Client: The target is an acyl carrier protein from Leeia: MTDQTILDHIKQILSENFEIEPERVHAGANLFTEFDLDSIDAVELAIGLQKLTGRRIQPQDFKEVRTVGDVIAAVQQLLAA

The starting nanobody, numbered sequentially, is: QVQLQESGGGLVQPGGSLRLSCAASGFTFSNYYMRWYRQAPGEEREFVAFISKRGSRTNYADSVKGRFTISRDNGKNTLYLQMNSLKPEDTAVYFCVAFRLLVPPSWGQGTQVTVSS

The two are predicted to dock like this:
């Protein structure tokens, strides 16, 4: 699964649920400072991405996530495992 | 159990103002994103406004931008909609809606706003 496919899914979730314009969603964007998300939102985003990985996502898999790029990397790591 | 109670609706002349309130209980209000929707007779529900958990981000339907202001007071568990420069086309039942990503939205029962001479 490509980084772009993962990014497109993140864009969709953020747009539909959090009213974030897809144009603002890029790898360097900080989830907390730029989108005003919190740790609960980050966990819920991770669970929403679970379909992409086919794996059960643990909260600790996303513990160090801060940016959209961090989410993409975490999802790619789960796919490779 | 999520409970949302809107108030502040009524009859107002074109160009007038109203402030809607939505009192929240039964959940941790600050953990929910909030929206206002409206529904005119014979029409589908229409998005009006969005506010983030801390109130730092807002978004509006184009039809209300510059006239409506969404706000929240997490200390009072209350969502607000300040409606200025009201037009007849703003006539609708207005609903507050509480969102979290993994939970179906919770809706209030609505408050009627009527803009007419």
């Amino acid at each position: 699964m490509t980084d772009q496919t993962i990014l497109d899914h993140i864009k969709q979730i953020l747009s539909e649920n959090f009213e974030i314009e897809p144009e603002r969603v890029h790898a360097g964007a900080n989830l907390f400072t730029e989108f005003d998300l919190d740790s609960i939102d980050a966990v819920e985003l991770a669970i929403g991405l679970q379909k992409l990985t086919g794996r059960r996502i643990q909260p600790q898999d996303f513990k160090e996530v801060r940016t959209v790029g961090d989410v993409i990397a975490a999802v790619q790591q789960l796919l490779a495992a | 159990q999520v409970q949302l109670q809107e108030s502040g609706g009524g009859l107002v002349q074109p160009g007038g103002s109203l402030r809607l309130s939505c009192a929240a209980s039964g959940f941790t209000f600050s953990n929910y994103y909030m929206r206002w929707y409206r529904q005119a007779p014979g029409e589908e529900r229409e998005f009006v406004a969005f506010i983030s958990k801390r109130g730092s981000r807002t978004n509006y339907a184009d039809s209300v931008k510059g006239r409506f202001t969404i706000s929240r007071d997490n200390g009072k568990n209350t969502l607000y909609l300040q409606m200025n420069s009201l037009k007849p086309e703003d006539t609708a039942v207005y609903f507050c809606v509480a969102f979290r990503l993994l939970v179906p939205p919770s809706w209030g029962q609505g408050t009627q706003v009527t803009v007419s001479s």

Consultant: All structures and outcomes here are computed predictions, untested by experiment.

Client: The first trial mutates the binder with S52R and L102V. What happens?

Consultant: Ser52 in CDR2 hydrogen-bonds to the target's Asp36, and Leu102 in CDR3 rests against its Glu44 and Ile47. The variant ranks worse, so the start remains the incumbent. No reliable binding mode emerges. Arginine may be too bulky, or valine too short.

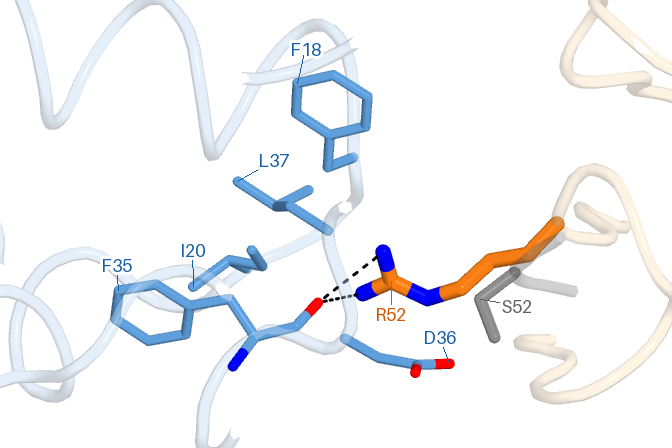
The binder's S52R is shown near Phe35, Asp36 and Leu37, with the old side chain gray, the new one orange and target residues blue. These views use one predicted model apiece and draw its polar contacts as dashes; a bond that most other predictions lack is treated as absent in the text.

Client: What about N59R and F99K?

Consultant: Asn59 in CDR2 touches and hydrogen-bonds to the target's Glu19, while Phe99 in CDR3 has no lasting contact. The pair is predicted to stabilize the complex and becomes the incumbent. Arg59 forms a salt bridge with Glu19 and bonds to its backbone, and Lys99 hydrogen-bonds to the target's Asn17. Positive charge plausibly suits this acidic surface, though either mutation could be responsible.

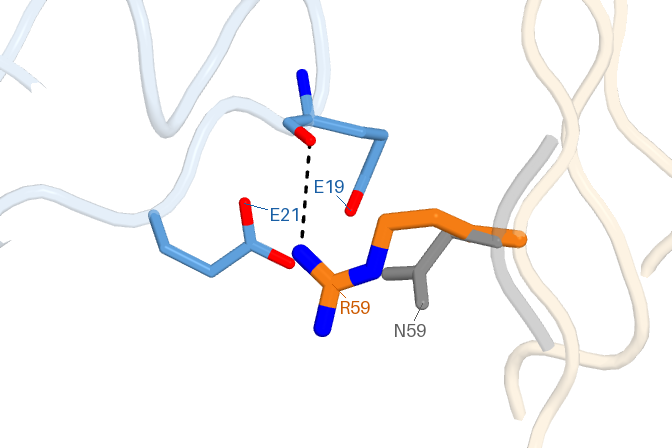
N59R is shown with the target's Glu19 and Glu21.

Client: How do Y33N and L101I fare?

Consultant: Tyr33 in CDR1 touches the target's Phe18 and hydrogen-bonds to Asp41. Leu101 in CDR3 lies against the target's Ile13, Asn17, Phe18 and Glu44. This design is superior by the score, and both mutations carry forward. Asn33 keeps Phe18 and bonds to the Asn17 backbone. Ile101 adds contact with Asp41 and Leu45, and its backbone bonds to Asn17 and Glu44. A smaller residue at 33 may let the branched isoleucine settle between the target's helices.

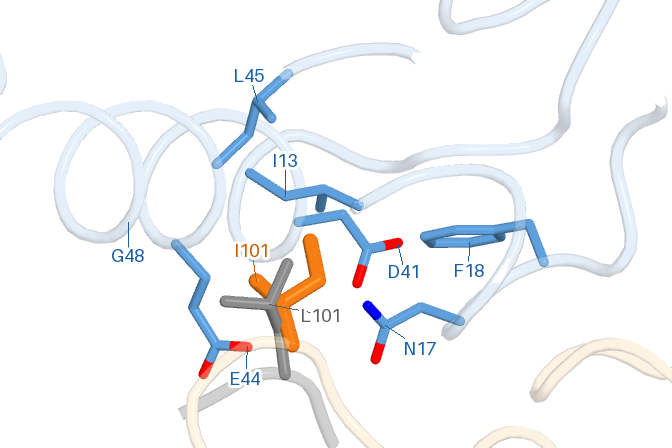
L101I is shown among the target's Ile13, Asn17, Phe18, Asp41, Glu44 and Leu45.

Client: Suppose we make F50L and R100P.

Consultant: Phe50 in CDR2 covers the target's Phe18 and Glu19, and Arg100 in CDR3 pairs with its Glu44. The result ranks far worse, with no dependable placement on the target. Leucine offers less surface than the ring, while proline removes a charge and may distort the loop.

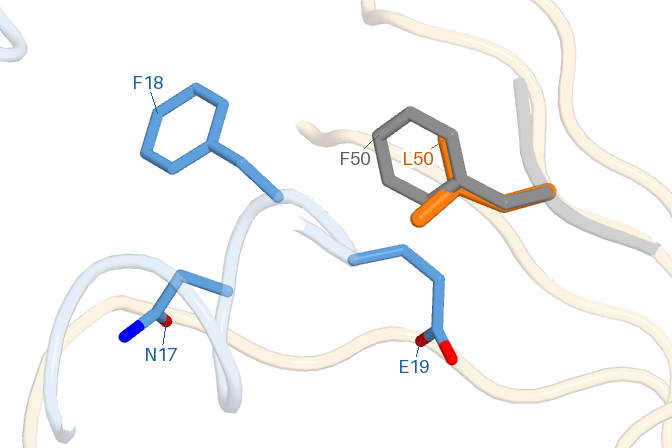
F50L is overlaid on the earlier design's pose, near the target's Asn17, Phe18 and Glu19.

Client: And S52L with I101L?

Consultant: Ser52 bonds to the target's Asp36, and Ile101 sits between the target's helices. The variant is inferior by the score. Leu52 touches Asp36 without a hydrogen bond, and Leu101 loses the Asp41 contact and the backbone bonds. Either loss of polar pairing could explain it.

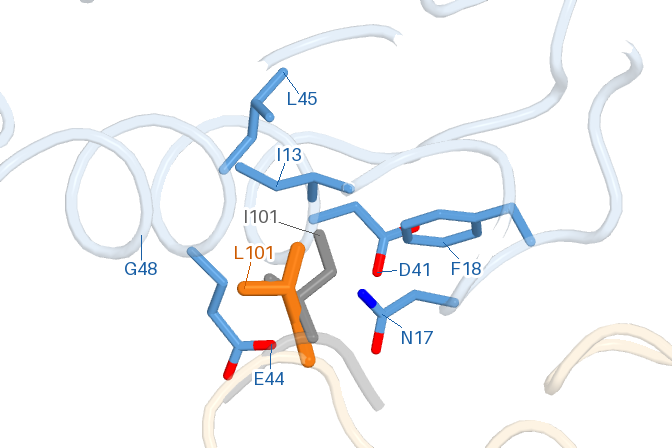
I101L is shown among the target's Ile13, Asn17, Phe18, Asp41, Glu44 and Leu45.

Client: What do K53I and R54L do?

Consultant: In CDR2, Lys53 forms salt bridges with the target's Asp38 and Asp41, and Arg54 with its Asp36. The mutations are predicted to destabilize the complex severely, and the binder's position becomes uncertain. Hydrophobic side chains probably leave those aspartates without partners.

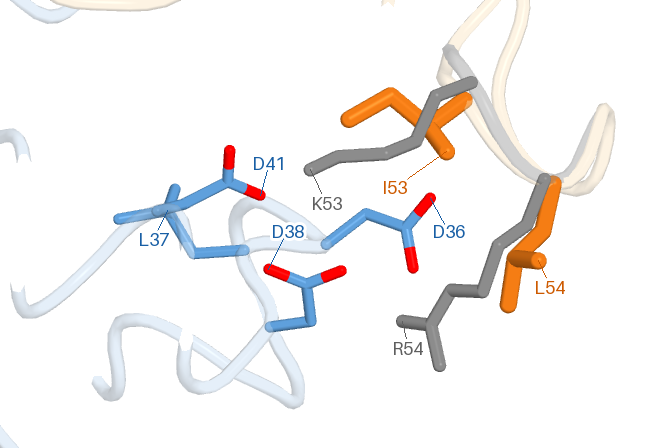
K53I and R54L are overlaid on the earlier design's pose, beside the target's Asp36, Leu37, Asp38 and Asp41.

Client: Next, N33Y and R54S?

Consultant: Asn33 meets the target's Asn17 backbone and Phe18, while Arg54 pairs with its Asp36. This ranks much worse and yields no trustworthy arrangement. Tyrosine was tolerated in the starting design, so the lost charge may matter, or the ring may now crowd the binder's Ile101.

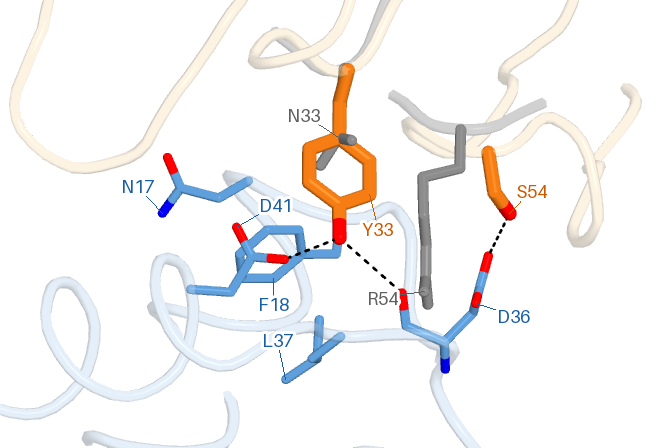
N33Y and R54S are shown near the target's Asn17, Phe18, Asp36 and Asp41.

Client: How about F50V and I101S?

Consultant: Phe50 and Ile101 both lean on the target's Phe18, and Ile101 also reaches its Ile13 and Leu45. The pair is far inferior by the score, with no convincing docked structure. Shrinking both side chains likely removes much of the hydrophobic contact.

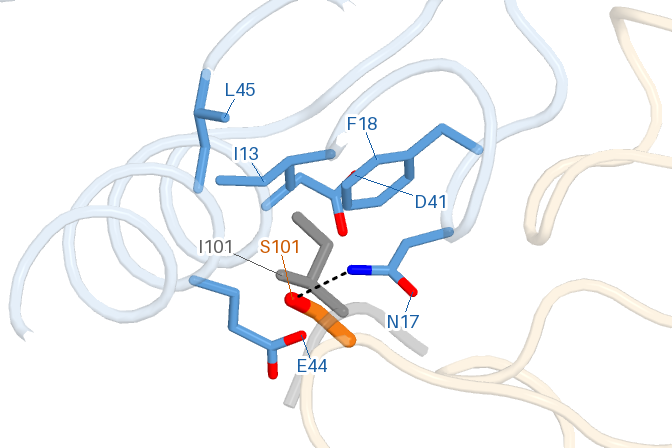
I101S is shown with the target's Ile13, Phe18, Glu44 and Leu45.

Client: Take R57G, R59M and K99S together.

Consultant: Arg57 in CDR2 bonds to the target's Phe18 backbone and touches Ile20 and Asp36. Arg59 now pairs with the target's Glu21, and Lys99 bonds to its Asn17. The trial ranks far worse. Gly57 makes only a backbone bond to Asp36, Met59 merely touches Glu19, and Ser99 has no steady partner. Losing these long, positive side chains probably costs both reach and charge complementarity.

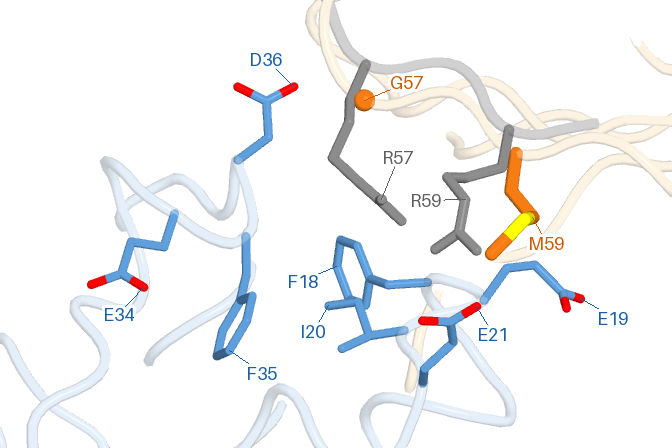
R57G and R59M are shown near the target's Phe18, Glu19, Ile20, Glu21 and Asp36.

Client: What follows from K99H, I101F and L102G?

Consultant: In CDR3, Lys99 bonds to the target's Asn17, Ile101 lies between its helices, and Leu102 touches its Glu44 and Ile47. The set is predicted to destabilize the complex greatly, leaving the binding mode unresolved. The rings may fit poorly, and glycine has no side chain to offer Ile47.

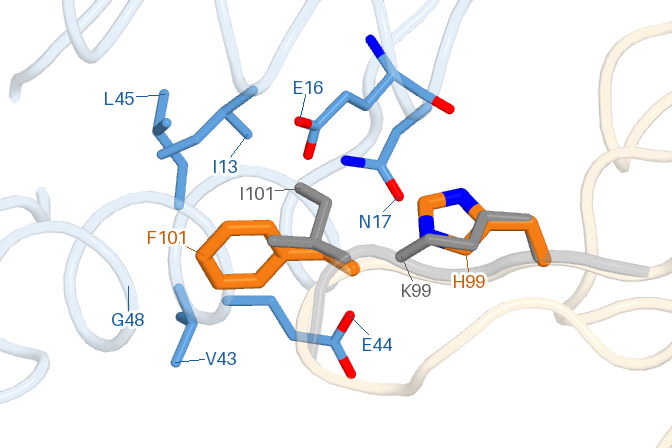
I101F and K99H are overlaid on the earlier design's pose, near the target's Ile13, Asn17, Glu44 and Leu45.

Client: And R54S, R59V and I101K?

Consultant: The arginines pair with the target's Asp36 and Glu21, and Ile101 touches its Ile13, Phe18 and Leu45. This ranks much worse, without a credible docking. Salt bridges are given up, and lysine would bring charge into a partly hydrophobic site.

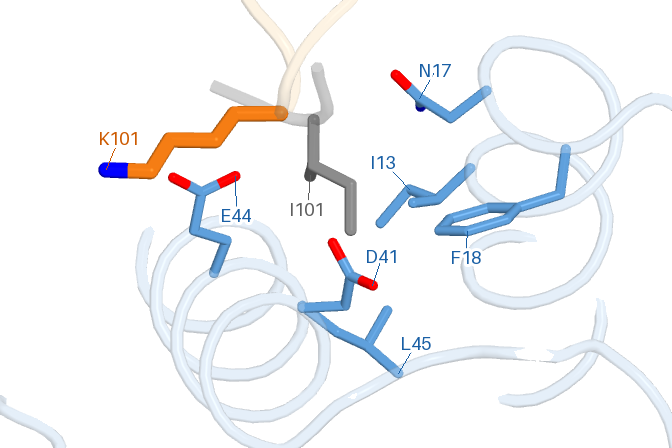
I101K is overlaid on the earlier design's pose, among the target's Ile13, Phe18, Glu44 and Leu45.

Client: What of R35K, R100Y and L102I?

Consultant: Arg35 in CDR1 pairs with the target's Glu19 and bonds to the backbone of Ser15 and Glu16. Arg100 pairs with the target's Glu44, and Leu102 touches Glu44 and Ile47. By the score, the variant is far inferior. Ile102 keeps its contacts and Lys35 misses only Ser15, but Tyr100 cannot form the salt bridge, and the binder's Ile101 loses its backbone bond to Glu44. A looser hold around Glu44 may contribute.

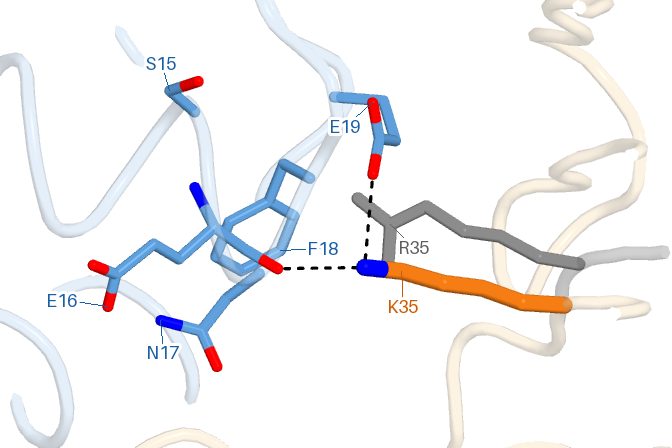
R35K is shown with the target's Ser15, Glu16 and Glu19.

Client: How does R35Y with L102Q compare?

Consultant: Arg35 again starts out paired with the target's Glu19, and Leu102 against its Glu44 and Ile47. The variant ranks worse. Tyr35 hydrogen-bonds to Glu19 and the Glu16 backbone, while Gln102 keeps its neighbors and bonds to the Glu44 backbone. These bonds apparently fail to offset the lost salt bridge and the binder's Lys99 leaving Asn17.

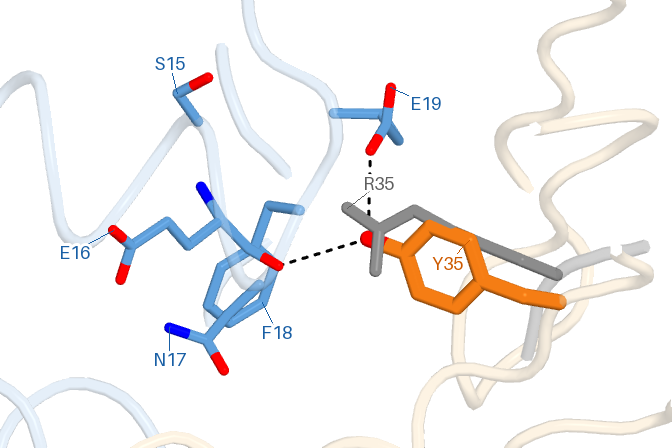
R35Y is shown with the target's Ser15, Glu16 and Glu19.

Client: What happens with S56R, V103M and P105Y?

Consultant: Ser56 in CDR2 hydrogen-bonds to the target's Asp36, while Val103 and Pro105 in CDR3 make no lasting contact. The combination ranks better and becomes the incumbent. Arg56 lies against Asp36, Tyr105 bonds to the target's Glu16 backbone, and the binder's Arg54 gains a bond to the Leu37 backbone. Met103 has no steady partner. Added positive charge and the new bonds may help, but no mutation is tested alone.

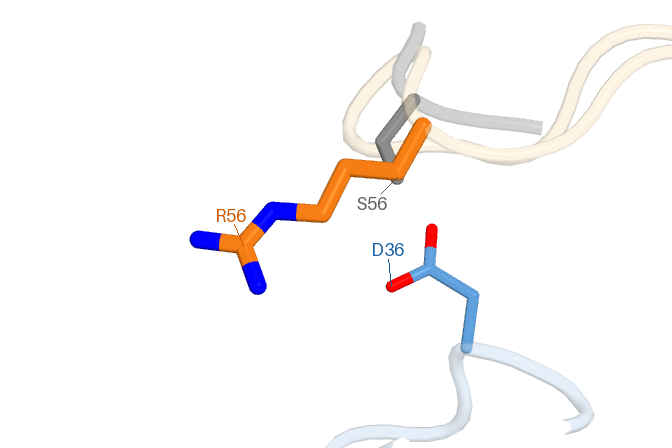
S56R is shown beside the target's Asp36.

Client: Then S52K, R54H and Y105S?

Consultant: Ser52 and Arg54 both hold the target's Asp36, Arg54 also bonds to Leu37, and Tyr105 bonds to Glu16. The mutations are predicted to destabilize the complex markedly. Lys52 gains a salt bridge with the target's Asp41, but His54 only hydrogen-bonds to Asp38, and Ser105 loses contact. The new bridge seemingly cannot replace what is lost.

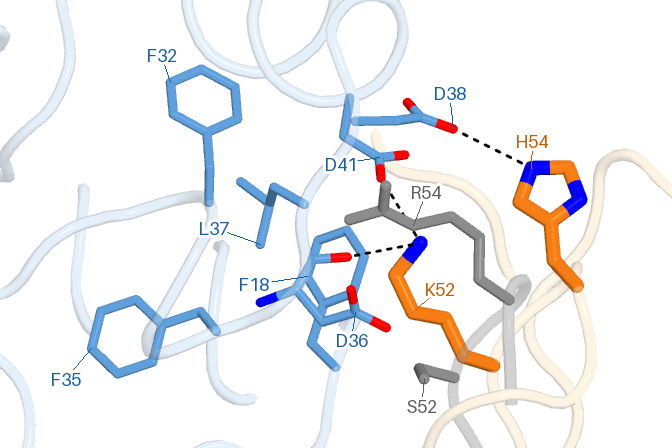
S52K and R54H are shown near the target's Phe18, Asp36, Leu37, Asp38 and Asp41.

Client: What about N33Y, R54S and I101F?

Consultant: Asn33 bonds to the target's Asn17 backbone, Arg54 holds its Asp36 and Leu37, and Ile101 nestles between its helices. This is much inferior by the score. Tyr33 bonds to Asp41 instead, Ser54 only hydrogen-bonds to Asp36, and Phe101 reaches the target's Gly48 but loses the backbone bonds. Bulkier rings and reduced charge could both be at fault.

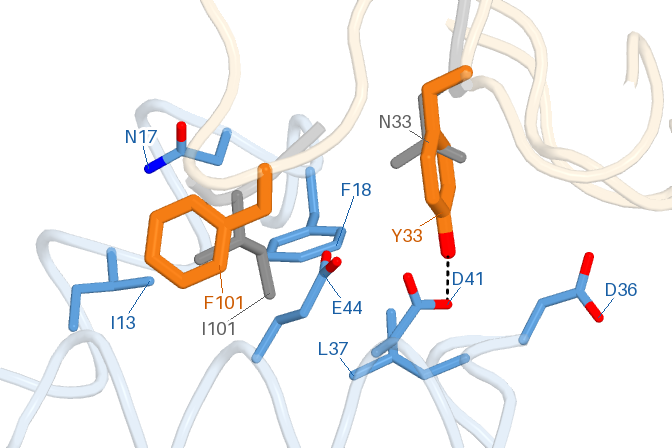
I101F and N33Y are shown near the target's Ile13, Asn17, Phe18, Asp41 and Glu44.

Client: And S52K with K53R?

Consultant: Ser52 bonds to the target's Asp36, and Lys53 pairs with its Asp38 and Asp41. The pair ranks far worse. Both new residues form salt bridges with Asp38 and Asp41, yet the binder's Arg54 lets go of Asp36 and Leu37, and Arg59 loses its bond to the Glu19 backbone. Crowding may disturb CDR2 despite the favorable charge.

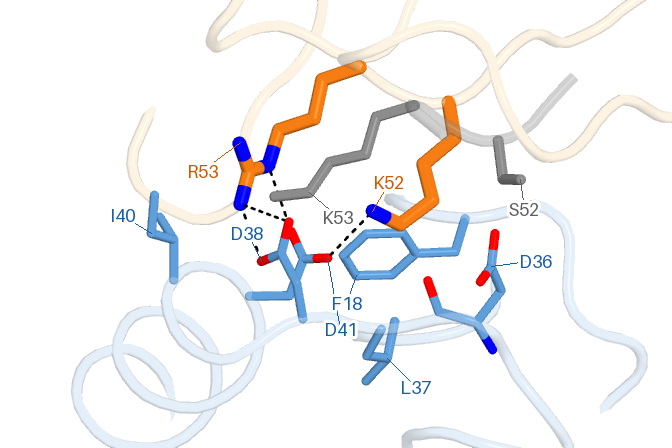
S52K and K53R are shown near the target's Asp36, Asp38, Ile40 and Asp41.

Client: Which design is best overall?

Consultant: The incumbent carrying Y33N, S56R, N59R, F99K, L101I, V103M and P105Y ranks far better than the start, with a confidently predicted interface: QVQLQESGGGLVQPGGSLRLSCAASGFTFSNYNMRWYRQAPGEEREFVAFISKRGRRTRYADSVKGRFTISRDNGKNTLYLQMNSLKPEDTAVYFCVAKRILMPYSWGQGTQVTVSS

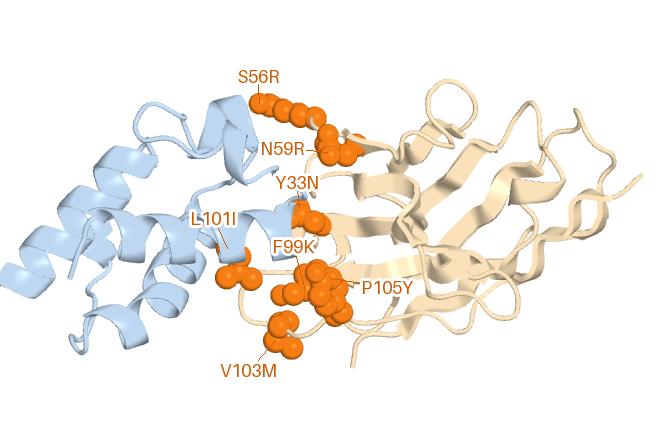
The whole final complex is shown with the target pale blue, the binder pale orange and side chains that differ from the start as orange spheres.

Client: What does this target want from a binder?

Consultant: The predictions favor positive side chains around a hydrophobic center, though mutations always come in groups, so individual roles are inferred. The binder's Arg35 and Arg59 meet the target's Glu19 and Glu21, Lys53 meets Asp38 and Asp41, Arg54 and Arg56 meet Asp36, and Arg100 meets Glu44. At the center, the binder's Phe50 and Ile101 cover the target's Phe18, with Leu102 against Ile47. The binder's Asn33, Arg57, Lys99 and Tyr105 add hydrogen bonds along the target's Glu16 to Glu19.

The predictions also favor keeping a small serine at binder position 52. They argue against enlarging it, stripping charge from CDR2, shrinking Phe50, or making position 101 polar or aromatic. Extra salt bridges appear to be of little use when they displace existing ones.